The surface covered by this nanobody belongs to a TetR C-terminal domain-containing protein from Pseudonocardiaceae. Its helices present tyrosines and charged residues, including Arg, Glu and Asp side chains, beside a nonpolar stretch that runs into a proline-rich loop.

Target sequence: MKPGSDPVSPELREGIALLAAYLLSSGRRLLEETPGYALYRLLEGARRALELLETAGEATPDLVAVRSQLDGVVFGPPADRDFATLLDNLCAGLVTALTQPDTAAEPAP

Starting nanobody: QVQLVESGGGLVQAGGSLRLSCAASGFTFPPFKMAWYRQAPGKEREWVAAILEFGGDTKYADSVKGRFTISRDNAKNTVYLQMNSLKPEDTAVYYCYVLSDSDYWGQGTQVTVSA

Here is the predicted structure of the unmutated complex.
């Protein structure tokens, strides 16, 4: 959403508040869970944030691709993964998506 | 102690239905993810469906969409797989999977679908 444009919709405002509640409750549970489980809660938090952009009509195709990757990690089969490499790739994908000219994705108003 | 107890497998004719259950015990909190996998003879284990802590967060393999429904009861820490319109290619050992403080696998329950 462009700065100084339309006000945030009630649906997006609620979605952001629910994401905050998810992150706070996840933090509370992580006081009692192992560090490995913490990773999956953070991945799910990121997935939910990108889903909110999609619901708001603000997600570029590159952002949808990152969300789709997160779906596979969170819901999909367990894998013997190098999580450091996975996280580096996800972060790089986000940086690339956020630094692309907005004309390439064109529905940004 | 973590225990996964699977039930509901068996022999059924094509077009029929089965409901699998997996009761998970030994967890302080509801598990983050519960899922079903299956393995047919001579094939690799394949993912079937997964459900996160909240019952609306579900995903399915393309081969079972529209026919299978995963659900969970957090009060019982139990995951279910309702299998409708069963086909012979659904014949497999079905495994319960739980992700919480670690990953846990059930011992499997046989589902056999006759033509």
């Amino acid at each position: 959403m462009k700065p100084g444009s339309d006000p945030v919709s009630p649906e997006l405002r609620e979605g952001i508040a629910l994401l905050a509640a998810y992150l706070l409750s996840s933090g509370r549970r992580l006081l009692e869970e192992t560090p490995g489980y913490a990773l999956y809660r953070l991945l799910e938090g990121a997935r939910r944030a990108l889903e909110l952009l999609e619901t708001a009509g603000e997600a570029t195709p590159d952002l949808v691709a990152v969300r789709s990757q997160l779906d596979g990690v969170v819901f999909g089969p367990p894998a013997d993964r190098d999580f450091a490499t996975l996280l580096d790739n996800l972060c790089a994908g986000l940086v690339t998506a956020l630094t692309q000219p907005d004309t390439a994705a064109e529905p940004a108003p | 102690q973590v225990q996964l107890v699977e039930s509901g497998g068996g022999l059924v004719q094509a077009g029929g239905s089965l409901r699998l259950s997996c009761a998970a015990s030994g967890f302080t909190f509801p598990p983050f993810k519960m899922a079903w996998y299956r393995q047919a003879p001579g094939k690799e284990r394949e993912w079937v469906a997964a459900i996160l802590e909240f019952g609306g967060d579900t995903k399915y393999a393309d081969s079972v969409k529209g026919r299978f429904t995963i659900s969970r009861d957090n009060a019982k820490n139990t995951v279910y797989l309702q299998m409708n319109s069963l086909k012979p290619e659904d014949t497999a050992v079905y495994y319960c999977y739980v992700l919480s403080d670690s990953d846990y696998w059930g011992q499997g329950t046989q589902v056999t679908v006759s033509a």

Residues are numbered sequentially along each chain, without antibody numbering conventions. All structures and binding effects here are computed, not measured. Each step is compared with the parent, the best design up to that point.

## Step 1: positions 29 and 50

What happens when the binder takes Phe29Lys in CDR1 and Ala50Phe in CDR2? Computed binding goes down sharply. In the parent, Phe29 rests on target Arg29 and Glu32, and Ala50 on target Phe75. The variant has no reliable placement, so charge repulsion at 29 and crowding at 50 are only possibilities.

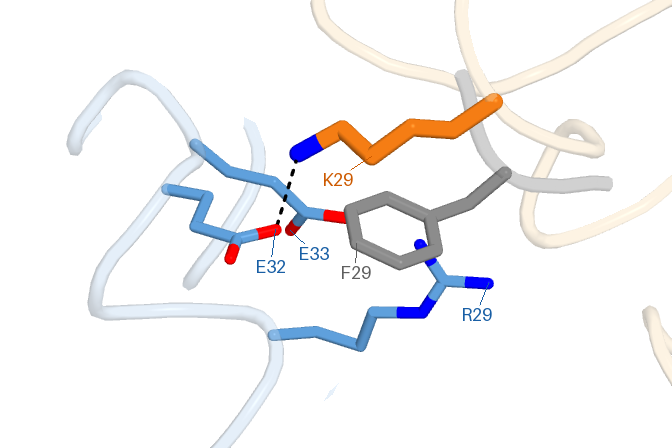
Phe29Lys near target Arg29, Glu32 and Glu33, with the old side chain gray, the new one orange and target residues blue. Dashes in these pictures mark polar contacts in a single prediction; some don't hold up in repeat predictions, and the text doesn't count them.

## Step 2: position 97

How does Tyr97Trp in CDR3 fare? The calculation disfavors it. Tyr97 lies against target Pro78, a common pairing of aromatic ring and proline. The larger indole may fit poorly, though its position is uncertain.

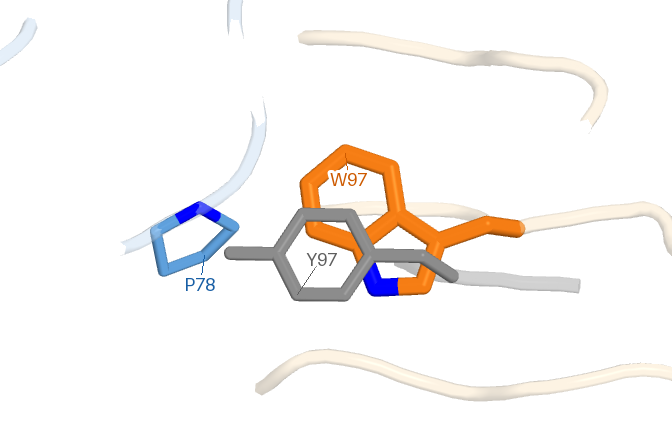
Tyr97Trp beside target Pro78.

## Step 3: positions 52 and 57

What do Leu52Tyr and Asp57Ile do to CDR2? They make binding much less likely, by the model. Leu52 touches target Glu44, Val74 and Phe75, while Asp57 forms a salt bridge with target Arg48. Isoleucine cannot keep that bridge, but without a dependable structure neither substitution can be singled out.

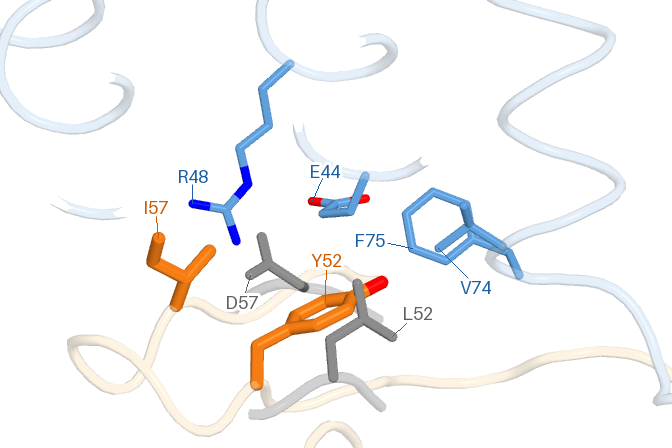
Leu52Tyr and Asp57Ile with target Glu44, Arg48, Val74 and Phe75.

## Step 4: positions 99 and 103

What comes of two conservative CDR3 substitutions, Leu99Ile and Asp103Glu? They are expected to reduce affinity. Leu99 leans on target Tyr40, and Asp103 grazes target Pro78. The variant is not placed convincingly, leaving open whether altered branching or added length is responsible.

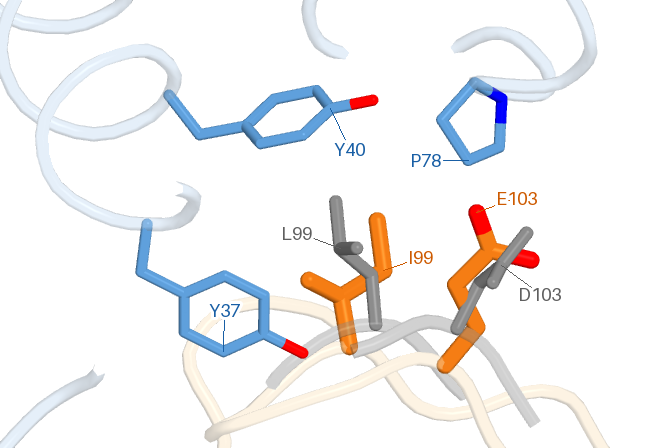
Leu99Ile and Asp103Glu with target Tyr37, Tyr40 and Pro78.

## Step 5: position 32

What is the effect of Phe32Glu in CDR1? Computed binding falls. Phe32 nestles among target Tyr40, Glu44 and Val74. The new arrangement is unresolved, but glutamate plausibly sacrifices nonpolar packing and brings negative charge near Glu44.

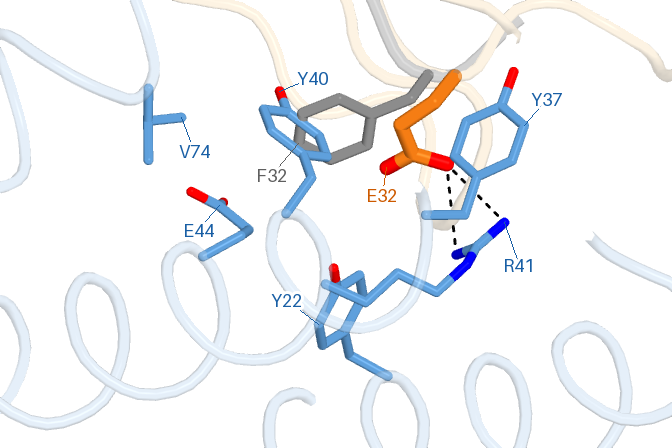
Phe32Glu among target Tyr22, Tyr37, Tyr40, Arg41, Glu44 and Val74.

## Step 6: positions 33 and 100

How do Lys33Trp in CDR1 and Ser100Trp in CDR3 perform? The pair is strongly disfavored by the calculation. Lys33 hydrogen-bonds to the backbone of target Val74 and Gly76, while Ser100 only brushes target Tyr37. Lost bonds or added bulk could be at fault, and no trustworthy complex emerges to distinguish them.

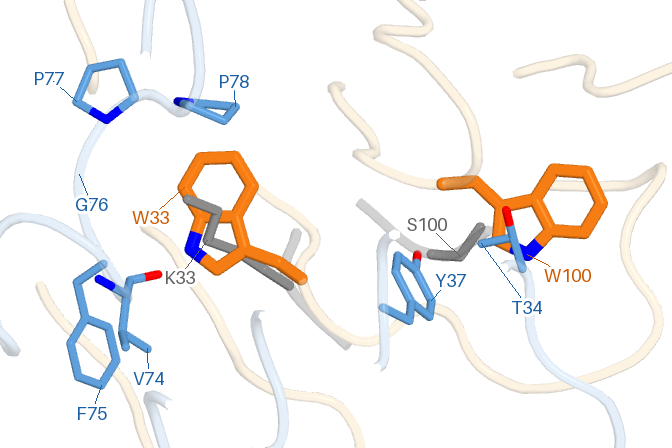
Lys33Trp and Ser100Trp near target Thr34, Tyr37 and Val74 through Pro78.

## Step 7: position 99

What does Leu99Phe in CDR3 bring? The design is less likely to bind, by the model. Leucine contacts target Tyr40, whereas phenylalanine reaches both that residue and target Tyr37. The wider contact does not explain the decline.

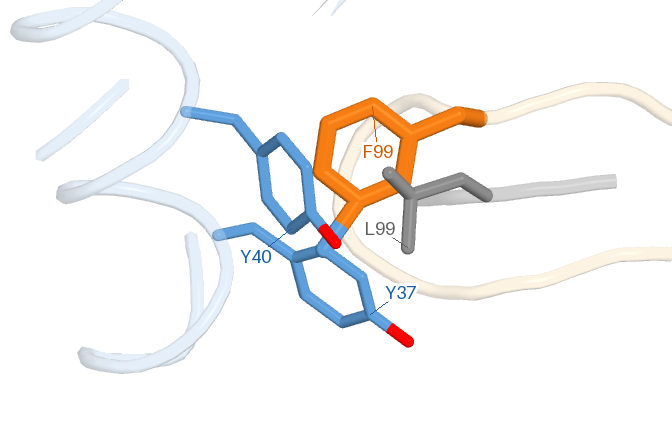
Leu99Phe against target Tyr37 and Tyr40.

## Step 8: positions 33 and 57

Where do Lys33His in CDR1 and Asp57Val in CDR2 lead? Predicted affinity drops, and the binding position becomes unclear. Histidine may be too short to reproduce lysine's backbone bonds, and valine cannot form the salt bridge with target Arg48. Either loss could contribute.

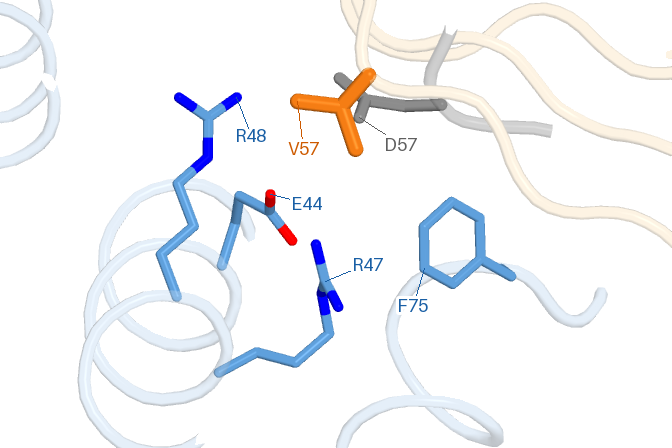
Asp57Val near target Glu44, Arg47, Arg48 and Phe75.

## Step 9: position 31

What about Pro31Leu in CDR1? It lowers computed binding. Pro31 has no consistent contact with the target, and the variant lacks a credible placement, so contacts offer no explanation. Proline's rigidity may help shape the loop.

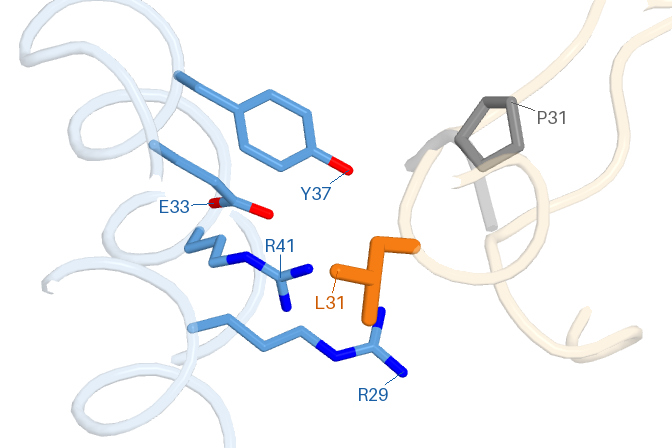
Pro31Leu laid onto the parent's pose, near target Arg29, Glu33, Tyr37 and Arg41.

## Step 10: positions 55 and 102

How does the binder respond to Gly55Val in CDR2 and Ser102Gly in CDR3? Computed binding goes up, and this variant becomes the parent. Neither old residue touches the target steadily, while Val55 now skims target Arg48 and Gly102 target Tyr37. Binder Phe54 gains packing on target Leu18 and Ala21, although binder Asp101 loses a backbone hydrogen bond to target Thr34. The benefit may come indirectly from loop adjustment, and belongs to the pair.

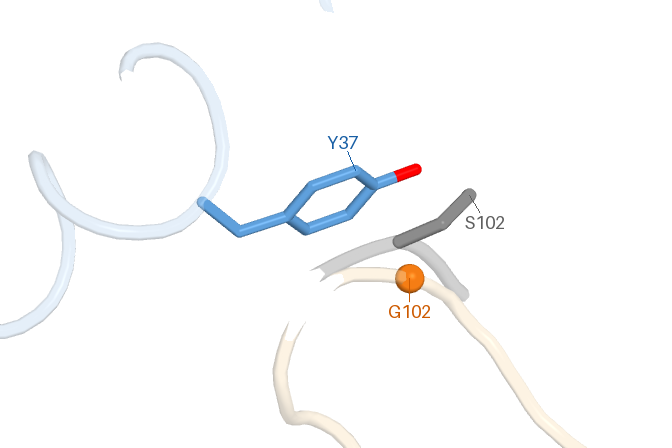
Ser102Gly beside target Tyr37.

## Step 11: position 33

What follows from Lys33Val alone? It is expected to reduce affinity greatly. Lys33 bonds to the backbone of target Val74 and Gly76 and lies along Phe75. The variant's placement is uncertain, but valine has neither the reach nor the amino group for that role. Together with the tryptophan and histidine variants, this suggests a specific need for lysine.

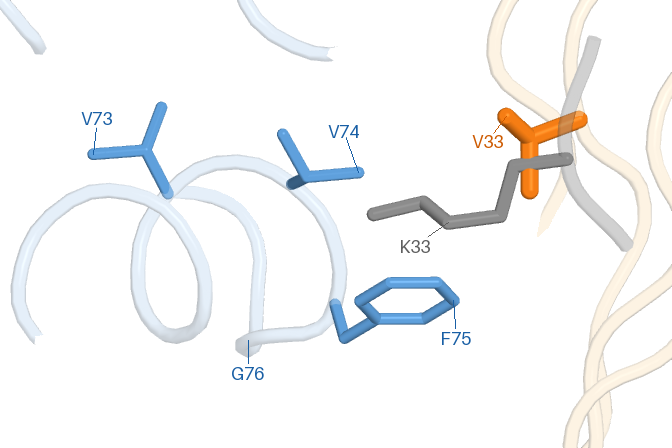
Lys33Val by target Val73, Val74, Phe75 and Gly76.

## Step 12: positions 53 and 101

How do Glu53Trp in CDR2 and Asp101Gln in CDR3 work out? The calculation disfavors the combination. Glu53 forms salt bridges with target Arg29 and Arg41, whereas tryptophan finds no lasting partner. Gln101 extends aspartate's faint contacts with target Thr34 and Tyr37 to Glu32 and Glu33, and binder Phe54 leaves target Leu18 and Ala21. The missing bridges are a likely cost.

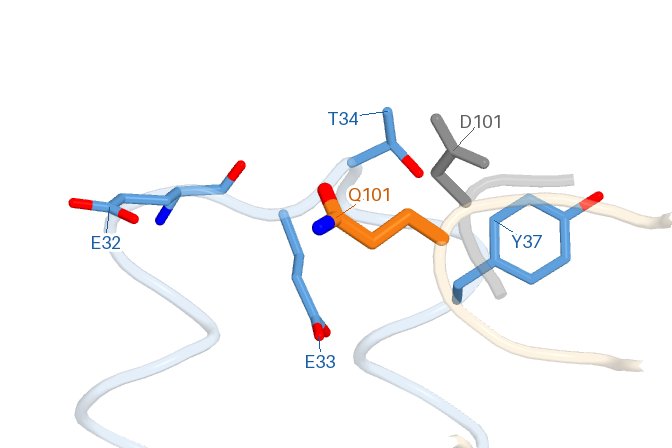
Asp101Gln near target Glu32, Glu33, Thr34 and Tyr37.

## Step 13: positions 59 and 101

What if Asp101Gln is instead paired with Lys59Arg in CDR2? The design is more likely to bind, by the model, and both substitutions carry forward. Arg59 keeps lysine's salt bridge to target Asp71 and contact with Phe75, and adds a bridge to Glu51, despite nearby target Arg47 and Arg67. Gln101 replaces light contact with hydrogen bonds to target Thr34 and the backbone of Glu32 and Thr34. A neutral amide plausibly suits this acidic patch better than aspartate, though the two contributions cannot be separated.

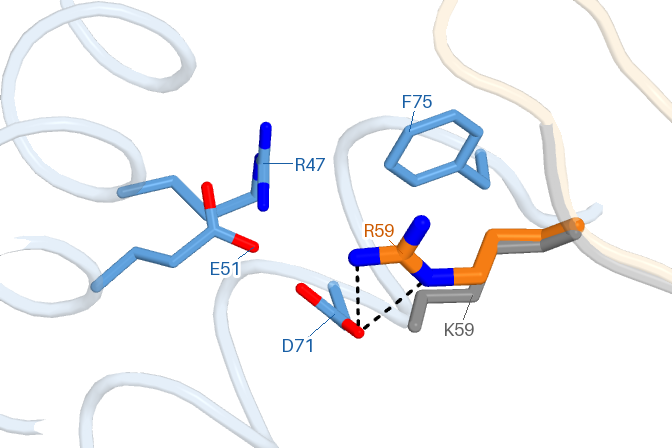
Lys59Arg with target Arg47, Glu51, Asp71 and Phe75.

## Step 14: position 30

What does Pro30Asp in CDR1 achieve? Computed binding declines. Proline hardly meets target Arg29, while aspartate forms a salt bridge with it. However, binder Phe29 loses its packing on that arginine, and binder Phe54 slips off target Leu18. The new bridge may not repay the rearrangement.

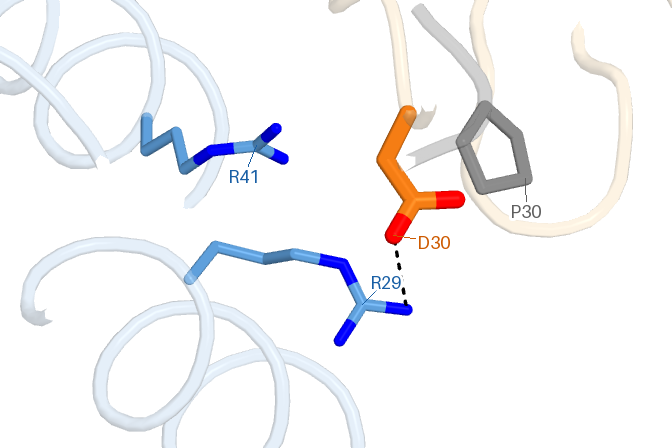
Pro30Asp near target Arg29 and Arg41.

## Step 15: position 29

How does Phe29Ser in CDR1 turn out? It is expected to enhance affinity and joins the parent. Phenylalanine presses on target Arg29 and Glu32, while serine makes only glancing contact with Arg29. Binder Phe32 and Gln101 gain contacts with target Tyr37, and binder Asp103 loses its hydrogen bond there. A smaller residue may let the loop settle, but those shifts also accompany Pro30Asp, so they cannot alone explain the gain.

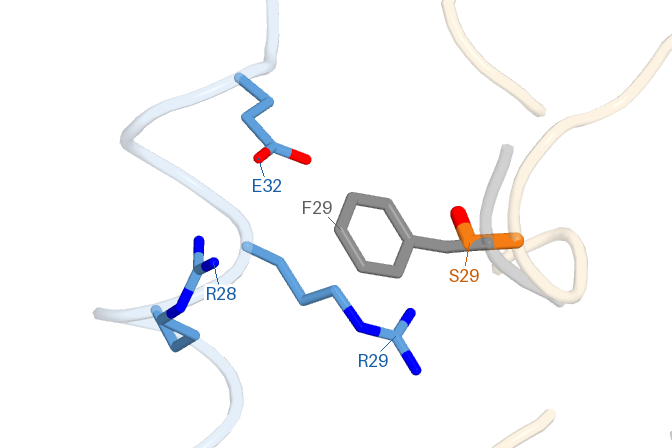
Phe29Ser near target Arg28, Arg29 and Glu32.

## Step 16: position 53

What does Glu53Trp do by itself? Predicted binding falls steeply. The salt bridges to target Arg29 and Arg41 vanish, and tryptophan makes no stable contact in return. Binder Gln101 also loses a hydrogen bond to target Thr34. This isolated change suggests that the arginine pair needs an acidic partner.

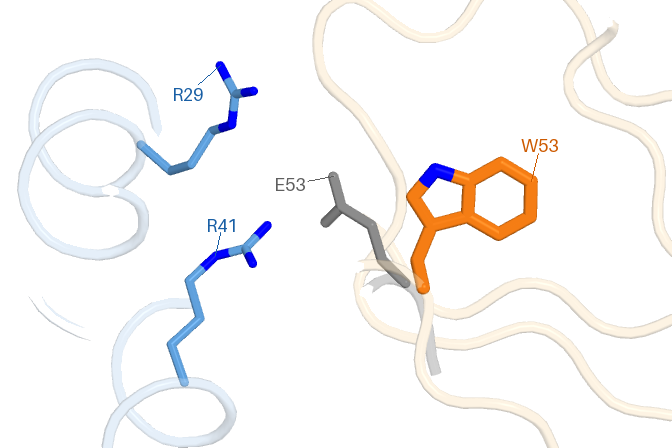
Glu53Trp facing target Arg29 and Arg41.

## Step 17: positions 50 and 54

What results from Ala50Tyr and Phe54Met in CDR2? The model rates binding as far less likely and settles on no clear complex. In the parent, Ala50 meets target Phe75, and Phe54 spans target Leu18, Tyr22 and Arg48. Both variants with a ring at 50 fare badly, hinting at limited room, but each carries a second substitution.

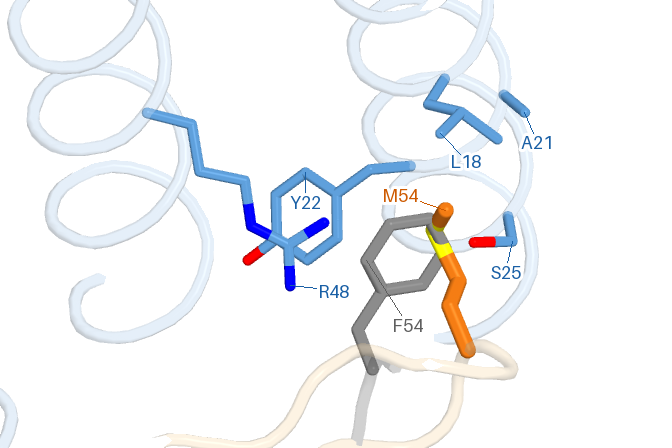
Phe54Met near target Leu18, Ala21, Tyr22, Ser25 and Arg48.

## Step 18: positions 30 and 53

How do Pro30Asp and Glu53Trp behave together? They are disfavored by the calculation, though less severely than Glu53Trp alone. Asp30 turns a faint contact with target Arg29 into a salt bridge, while Trp53 again forfeits both of glutamate's bridges. Aspartate may compensate partly, but it does not restore the link to target Arg41.

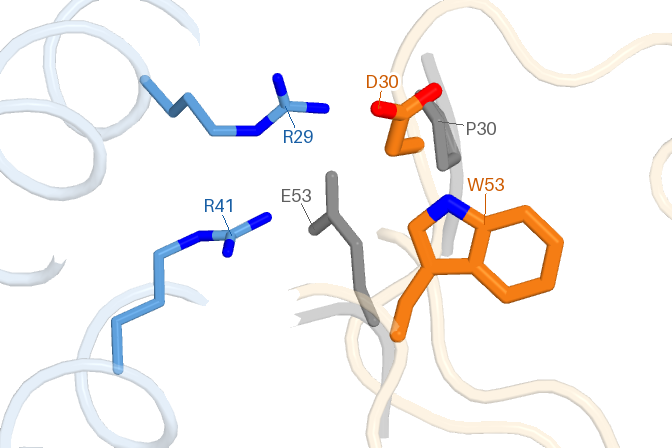
Pro30Asp and Glu53Trp with target Arg29 and Arg41.

## The design as a whole

The best design comes from step 15 and carries Phe29Ser, Gly55Val, Lys59Arg, Asp101Gln and Ser102Gly. It is much more likely to bind than the starting nanobody, by the model, with moderate confidence in the interface.

Final sequence: QVQLVESGGGLVQAGGSLRLSCAASGFTSPPFKMAWYRQAPGKEREWVAAILEFVGDTRYADSVKGRFTISRDNAKNTVYLQMNSLKPEDTAVYYCYVLSQGDYWGQGTQVTVSA

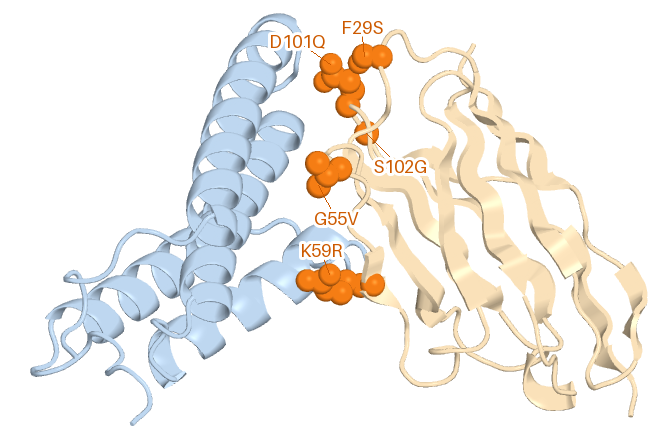
The final complex, with the target pale blue, the binder pale orange and side chains that differ from the start as orange spheres.

The predictions favor a binder that grips target Val74 through Pro78. Binder Lys33 supplies backbone hydrogen bonds, Ala50 and Leu52 provide compact packing around target Phe75, and binder Tyr37, Trp47 and Tyr97 cover the prolines. On the neighboring helices, binder Phe32 and Leu99 suit target Tyr37 and Tyr40, while binder Phe54 covers target Leu18 and Tyr22.

Around this packing, the calculations favor matched polar partners: binder Glu53 for target Arg29 and Arg41, Asp57 for Arg47 and Arg48, and Arg59 for Glu51 and Asp71. They also favor a small serine at binder position 29 and, as parts of paired changes, Gln101 by target Thr34, Val55 and Gly102.

The clearest things to avoid, by these predictions, are replacing binder Lys33 or Glu53, putting an acid at 32, enlarging 97 or 99, and disturbing Pro30 or Pro31. Aromatic rings at 50 or 52 and nonpolar residues at 57 also look unpromising, though they appear only in combinations.